The target was a Sel1 repeat family protein from Spirochaetota. Its binding site was mostly helical, with aromatic and aliphatic side chains set among lysines and glutamates.

Target sequence: MDKRVILFFLIPMFLFGGDLDDRKNSALKEADKYFQKKNWLKLLETAKNLSSWGEKEALKKVLDQAILLVMAKESEAGAYQLSTLYFKNGDLKNSLYWEKTAERIALKKKKNWKKS

Starting binder, a 78-residue minibinder: SNIDFINDVIEKFVDDQGDDDVIQEAISKKSSSELRSIRSAGEKYIPEVAKAQGSPDSMEVLNLKYLHRRIDREIRDR

Modelled complex:
Amino acid sequence: MDKRVILFFLIPMFLFGGDLDDRKNSALKEADKYFQKKNWLKLLETAKNLSSWGEKEALKKVLDQAILLVMAKESEAGAYQLSTLYFKNGDLKNSLYWEKTAERIALKKKKNWKKS
Amino acid sequence: SNIDFINDVIEKFVDDQGDDDVIQEAISKKSSSELRSIRSAGEKYIPEVAKAQGSPDSMEVLNLKYLHRRIDREIRDR
């Protein structure tokens, strides 16, 4: 029996019962965990969920966390996925910015690894 | 198979928390002919995965599209 079945069985008295705020709060706790683990992939997955739920303020917080990790790691993949997420949400300015950022990261890595 | 290669690279990429060096190492070991074959397989595979998952924007589909972009760029840069 998995933990979700046990938790559901044990929490009907405290249970949010599918409350949208509980879903949002759980995602924010997961995002903090992934941020501490420096896992931008899981952070962006969490951001996509928050976006699909219309949670604008929670989305902004998790996106800011993901941006910090993507830039600290200089992740071309992370910048590209940020661009795709902004495009999906209709933010074409940020989508273009992150696409160009991915290109800058790729170019910088080529220069840094160039050998004579 | 080419599909096995794609899935193996993506699995390692995810396991290493999205490390671009995983992708670069894997594709740099392939010839241009092999990369063109893998690119062709990916063109068919990506829509199949998107349909199976019910979304063109799931994280799995996005990772596949990113690998496809990296392979396409590698072919053009050679």
């Amino acid at each position: 029996m998995d933990k979700r079945v046990i938790l559901f069985f044990l929490i009907p008295m405290f249970l949010f019962g599918g409350d949208l705020d509980d879903r949002k709060n759980s995602a924010l706790k997961e995002a903090d965990k992934y941020f501490q683990k420096k896992n931008w992939l899981k952070l962006l997955e969490t951001a996509k969920n928050l976006s699909s739920w219309g949670e604008k303020e929670a989305l902004k917080k998790v996106l800011d966390q993901a941006i910090l990790l993507v830039m600290a790691k200089e992740s071309e993949a992370g910048a590209y996925q940020l661009s795709t997420l902004y495009f999906k949400n209709g933010d074409l300015k940020n989508s273009l910015y992150w696409e160009k950022t991915a290109e800058r990261i790729a170019l910088k890595k080529k220069k840094n690894w160039k050998k004579s | 198979s080419n599909i096995d290669f794609i899935n193996d690279v993506i699995e390692k990429f995810v396991d290493d928390q999205g490390d671009d060096d995983v992708i670069q190492e894997a594709i740099s070991k392939k010839s241009s002919s092999e990369l063109r074959s893998i690119r062709s397989a990916g063109e068919k595979y990506i829509p199949e995965v998107a349909k199976a998952q019910g979304s063109p924007d799931s994280m799995e589909v996005l990772n596949l599209k990113y690998l496809h972009r990296r392979i396409d760029r590698e072919i053009r840069d050679r």

All structures and outcomes were computed rather than measured, with each substitution judged by comparing predicted interfaces. Every round modified the current lead, initially the starting binder, and was compared with it.

## Round 1: F13V

F13V, in binder helix 1, ranked lower than the starting binder. The phenylalanine had rested against target W40 and A77, whereas valine made no consistent contact, probably because it was too short to reach them.

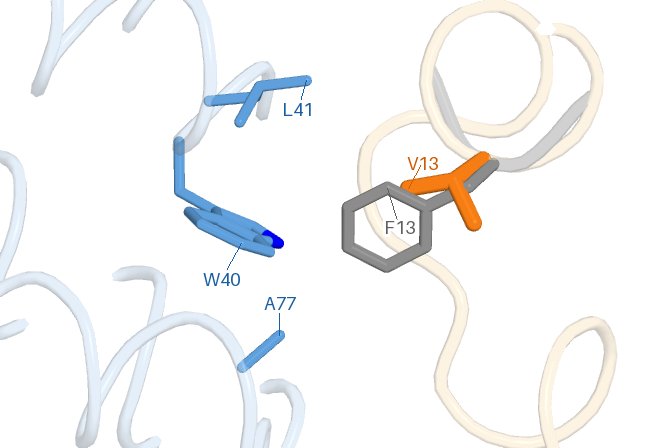
F13V beside target W40, L41 and A77, with the old side chain in gray, the new one in orange and target residues in blue. Throughout, dashed lines are the polar contacts of just the one model drawn; the text follows the consensus of the predictions, so the two can differ.

## Round 2: D20K

D20K, in helix 2, came out far behind in the prediction. Although close to the like charge of target E76, the aspartate had hydrogen-bonded to the backbone of E76 and A77 and formed a salt bridge with K109. Lysine kept none of this, and the salt bridges from binder R70 and D77 to target E76 and K110 also disappeared. The charge reversal apparently removed an anchor for the surrounding interface.

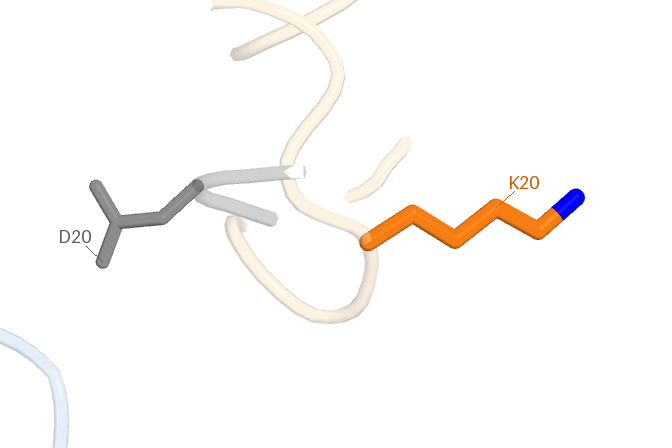
D20K, with the old binder laid onto the new pose and no target residue near enough to draw.

## Round 3: R70K

The helix 4 substitution R70K was predicted to diminish binding sharply. Both arginine and lysine formed a salt bridge with target E76, so the contacts did not explain the loss.

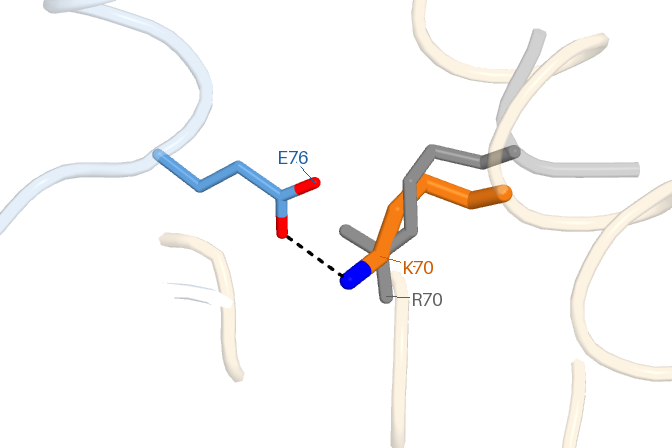
R70K beside target E76.

## Round 4: L62F

L62F, in helix 4, ranked about level with the current lead and was not kept. Leucine had touched target K48 and T84, while phenylalanine lay against Y80 and Q81. Binder M59 gained contact with Q81, but binder N63 lost its hydrogen bond to that residue and binder Y66 lost contact with Y80. The gains and losses may have cancelled.

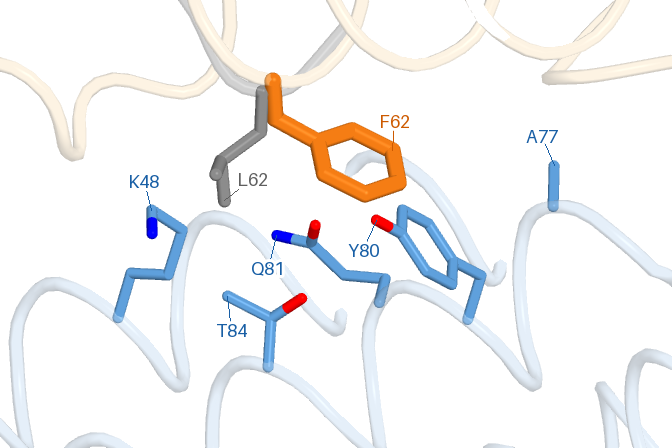
L62F among target K48, A77, Y80, Q81 and T84.

## Round 5: R73K

With R73K in helix 4, the binder ranked far lower. The salt bridge to target E76 survived, and only the contact between binder L62 and target K48 was lost. As at position 70, arginine's longer reach and broad guanidinium group may have suited the glutamate better, although the contacts did not establish this.

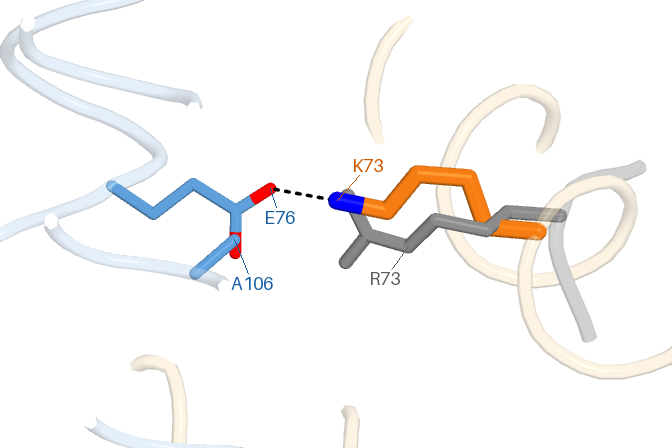
R73K with target E76 and A106.

## Round 6: Y66N

Y66N, also in helix 4, came out behind in the prediction. Tyrosine had covered target E76, A77 and Y80 and hydrogen-bonded to the A77 backbone, but the small, polar asparagine touched only A77. Amid other shifts, binder D57 lost its salt bridge to target K88. The missing aromatic surface was a plausible cause of the decline.

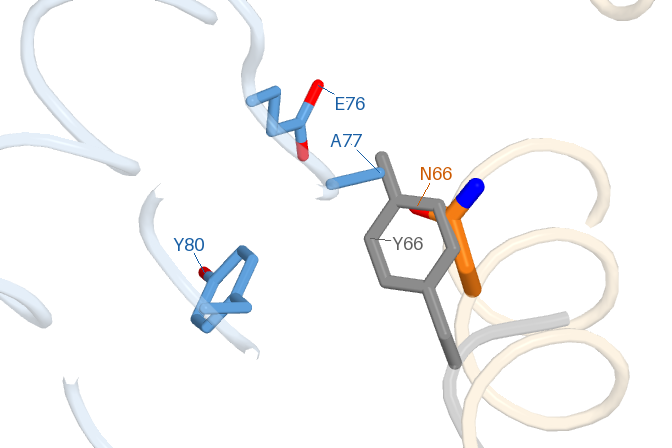
Y66N with target E76, A77 and Y80.

## Round 7: D20N

A large drop in predicted binding followed D20N in helix 2. Asparagine resembles aspartate in size, yet it retained neither the backbone hydrogen bonds to target E76 and A77 nor any contact with K109. Binder R70 again lost its salt bridge to E76. Together with D20K, this suggested that the position needed the negative charge itself.

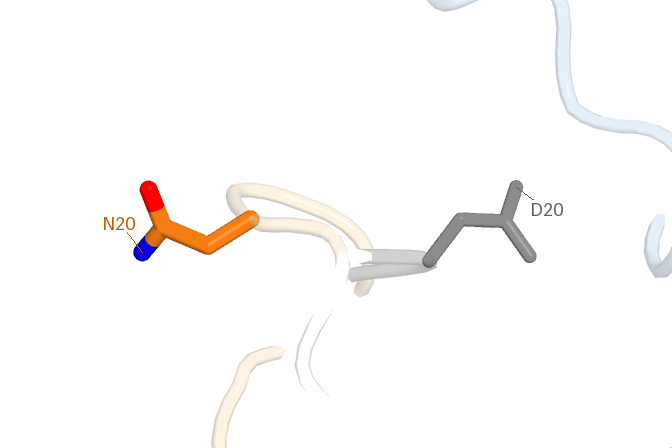
D20N, with the old binder superimposed on the new pose and no target residue close enough to show.

## Round 8: Y66W

Y66W ranked lower than the current lead. Tryptophan still reached from helix 4 to target E76, A77 and Y80, but the hydrogen bond to A77 was gone, as was the salt bridge from binder R70 to E76. The bulkier ring may have disturbed its neighbours.

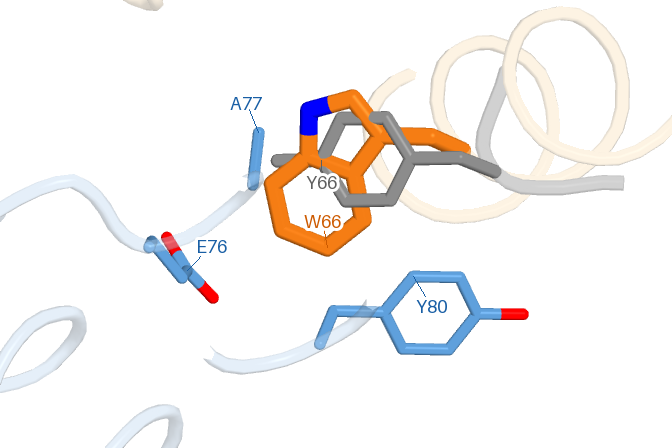
Y66W beside target E76, A77 and Y80.

## Round 9: V14A

V14A, in helix 1, was predicted to diminish binding. Valine had sat against target L41, which alanine only grazed, and binder L62 lost contact with target K48. Shortening the side chain probably left the hydrophobic L41 less well covered.

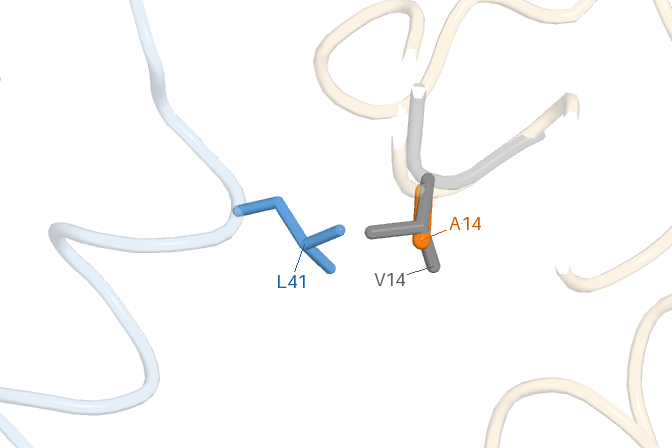
V14A next to target L41.

## Round 10: Y66F

Y66F came out ahead in the prediction and became the current lead. Phenylalanine preserved the contacts from helix 4 to target E76, A77 and Y80, while giving up the hydroxyl and the hydrogen bond to A77. Elsewhere, the backbone of binder G18 gained a hydrogen bond to target W40, binder D20 met target S75, and binder L62 shifted from target K48 to Q81.

Since asparagine and tryptophan had both ranked lower, the site appeared to prefer a single nonpolar ring. Burying the tyrosine hydroxyl may have cost more than its hydrogen bond returned.

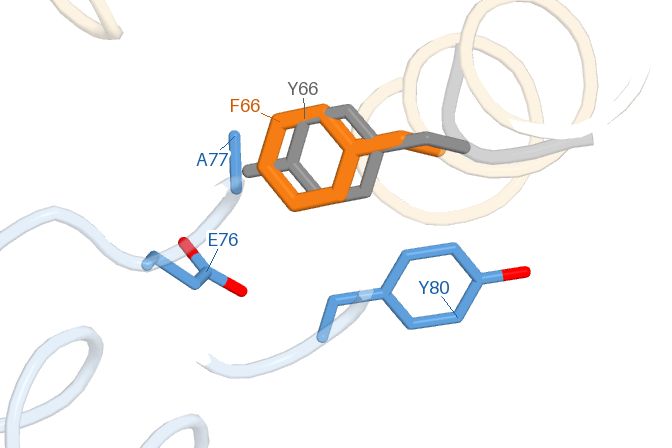
Y66F against target E76, A77 and Y80.

## Round 11: N63D

N63D, in helix 4, ranked far below the current lead, which now carried Y66F. Both side chains hydrogen-bonded to target Q81, although the backbone of binder D57 lost its hydrogen bond to target K48. One possible explanation was the cost of shielding a charge from water beside a neutral partner.

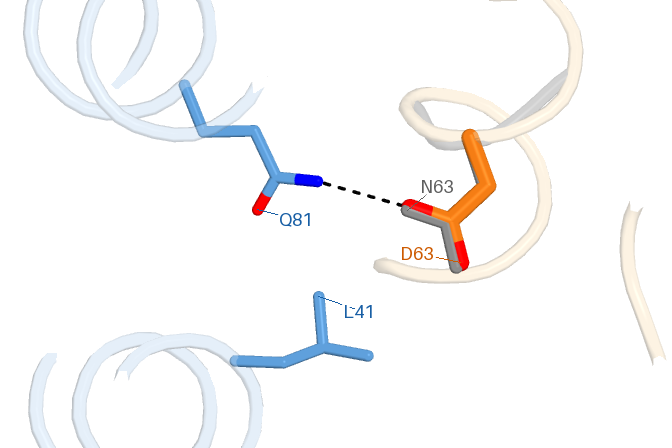
N63D with target L41 and Q81.

## Round 12: M59Q

M59Q, in helix 4, was predicted to boost binding and was carried forward with Y66F. Methionine had leaned on target E45, whereas glutamine contacted L41 and hydrogen-bonded to Q81. Adding a polar amide at a similar side-chain length apparently outweighed the loss of a salt bridge between binder R69 and target E99.

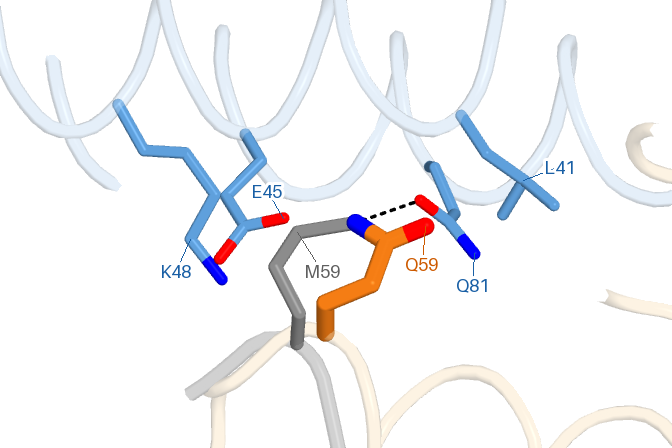
M59Q among target L41, E45, K48 and Q81.

## Round 13: P56D

P56D, in the loop before helix 4, left the ranking essentially unchanged and was not retained. Proline had made no lasting contact, and aspartate added a salt bridge to target K88. Such pairs often contribute little when exposed to water, which may have been the case here.

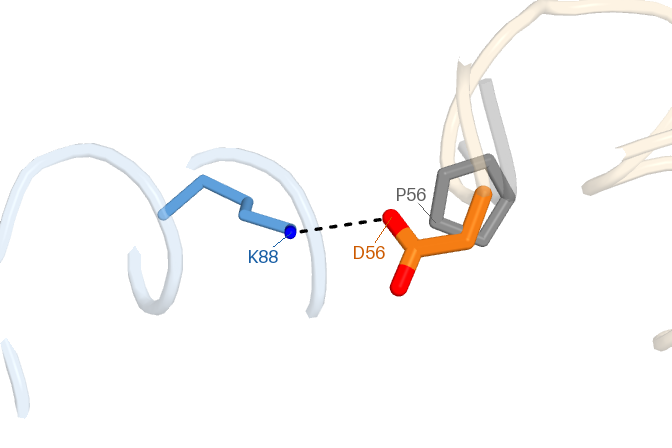
P56D beside target K88.

## Round 14: F13H

F13H put the binder far behind in the prediction. In the current lead, this helix 1 phenylalanine lay against target W40, L41 and A77, all of which histidine merely brushed. Its smaller, more polar ring seemed a poor match for this hydrophobic patch.

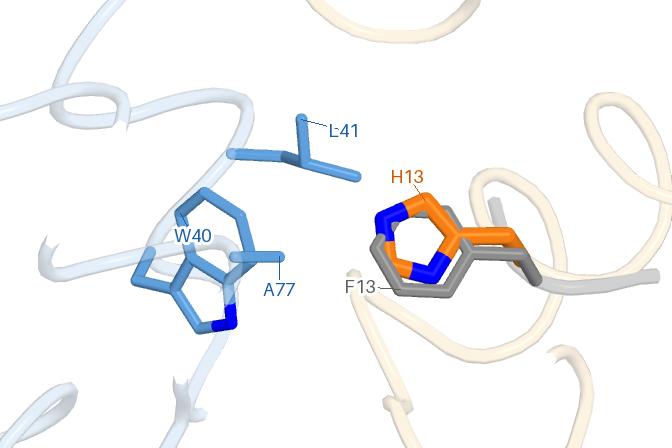
F13H with target W40, L41 and A77.

## Round 15: F13M

F13M, at the same position, ranked far lower. Methionine kept only a marginal contact with target A77, and gains elsewhere, including a salt bridge from binder D21 to target K109, did not compensate. Taken with valine and histidine, this suggested that the patch needed a large, rigid, nonpolar ring.

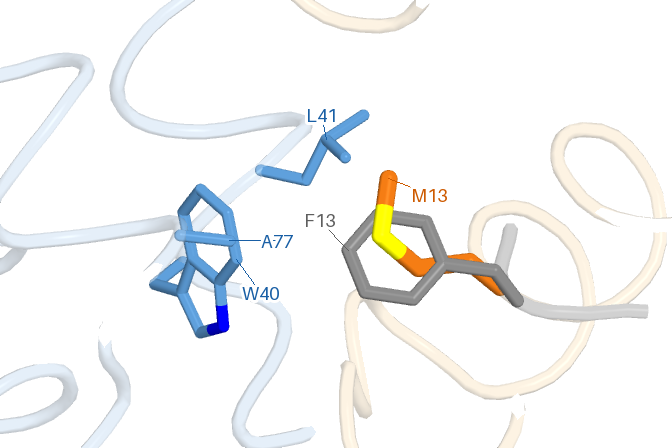
F13M beside target W40, L41 and A77.

## Round 16: Q17R

Q17R, in the loop after helix 1, ranked higher and became the current lead. Arginine retained glutamine's contact with target N39 and the hydrogen bonds from its own backbone to target W40 and K73. It also hydrogen-bonded to the backbone of target K37. The longer side chain probably helped by reaching that carbonyl, despite bringing a positive charge into a lysine-rich region.

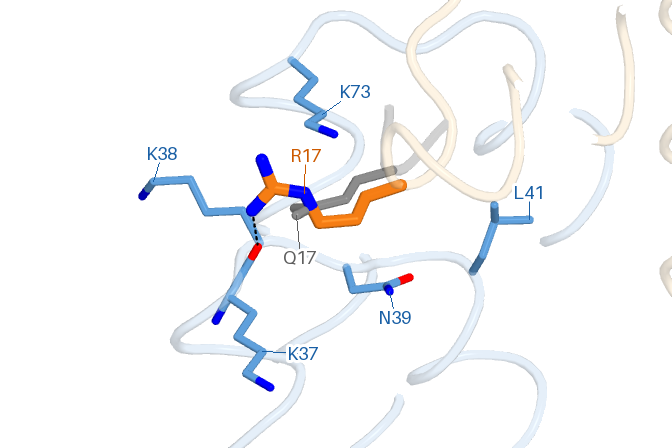
Q17R among target K37, K38, N39, L41 and K73.

## The resulting design

The best design combined Q17R, M59Q and Y66F. It ranked far higher than the starting binder, and its interface was predicted with confidence.

Final sequence: SNIDFINDVIEKFVDDRGDDDVIQEAISKKSSSELRSIRSAGEKYIPEVAKAQGSPDSQEVLNLKFLHRRIDREIRDR

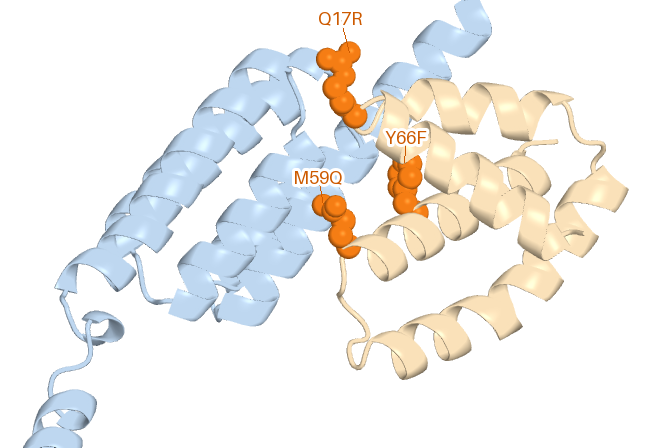
The final complex, with the target in pale blue, the binder in pale orange and the side chains changed by Q17R, M59Q and Y66F as orange spheres.

The predictions favored a binder with phenylalanine at two positions: F13 against target W40, L41 and A77, and F66 against target E76, A77 and Y80. Binder V14 supplied further cover for target L41. Among charged binder residues, they favored aspartate at 20, engaging the target E76 backbone and K109, and arginine over lysine at 70 and 73, although only R73 still formed a salt bridge with E76 in the final model. Neutral amides were preferred at binder positions 59 and 63, facing target Q81, as was arginine at 17, reaching the target K37 backbone.

Binder positions 56 and 62 each tolerated the one substitution tried, without benefit. The predictions argued against smaller or more flexible side chains at 13, a shorter one at 14, a small polar residue or an oversized ring at 66, removing or reversing the charge at 20, and adding a negative charge at 63.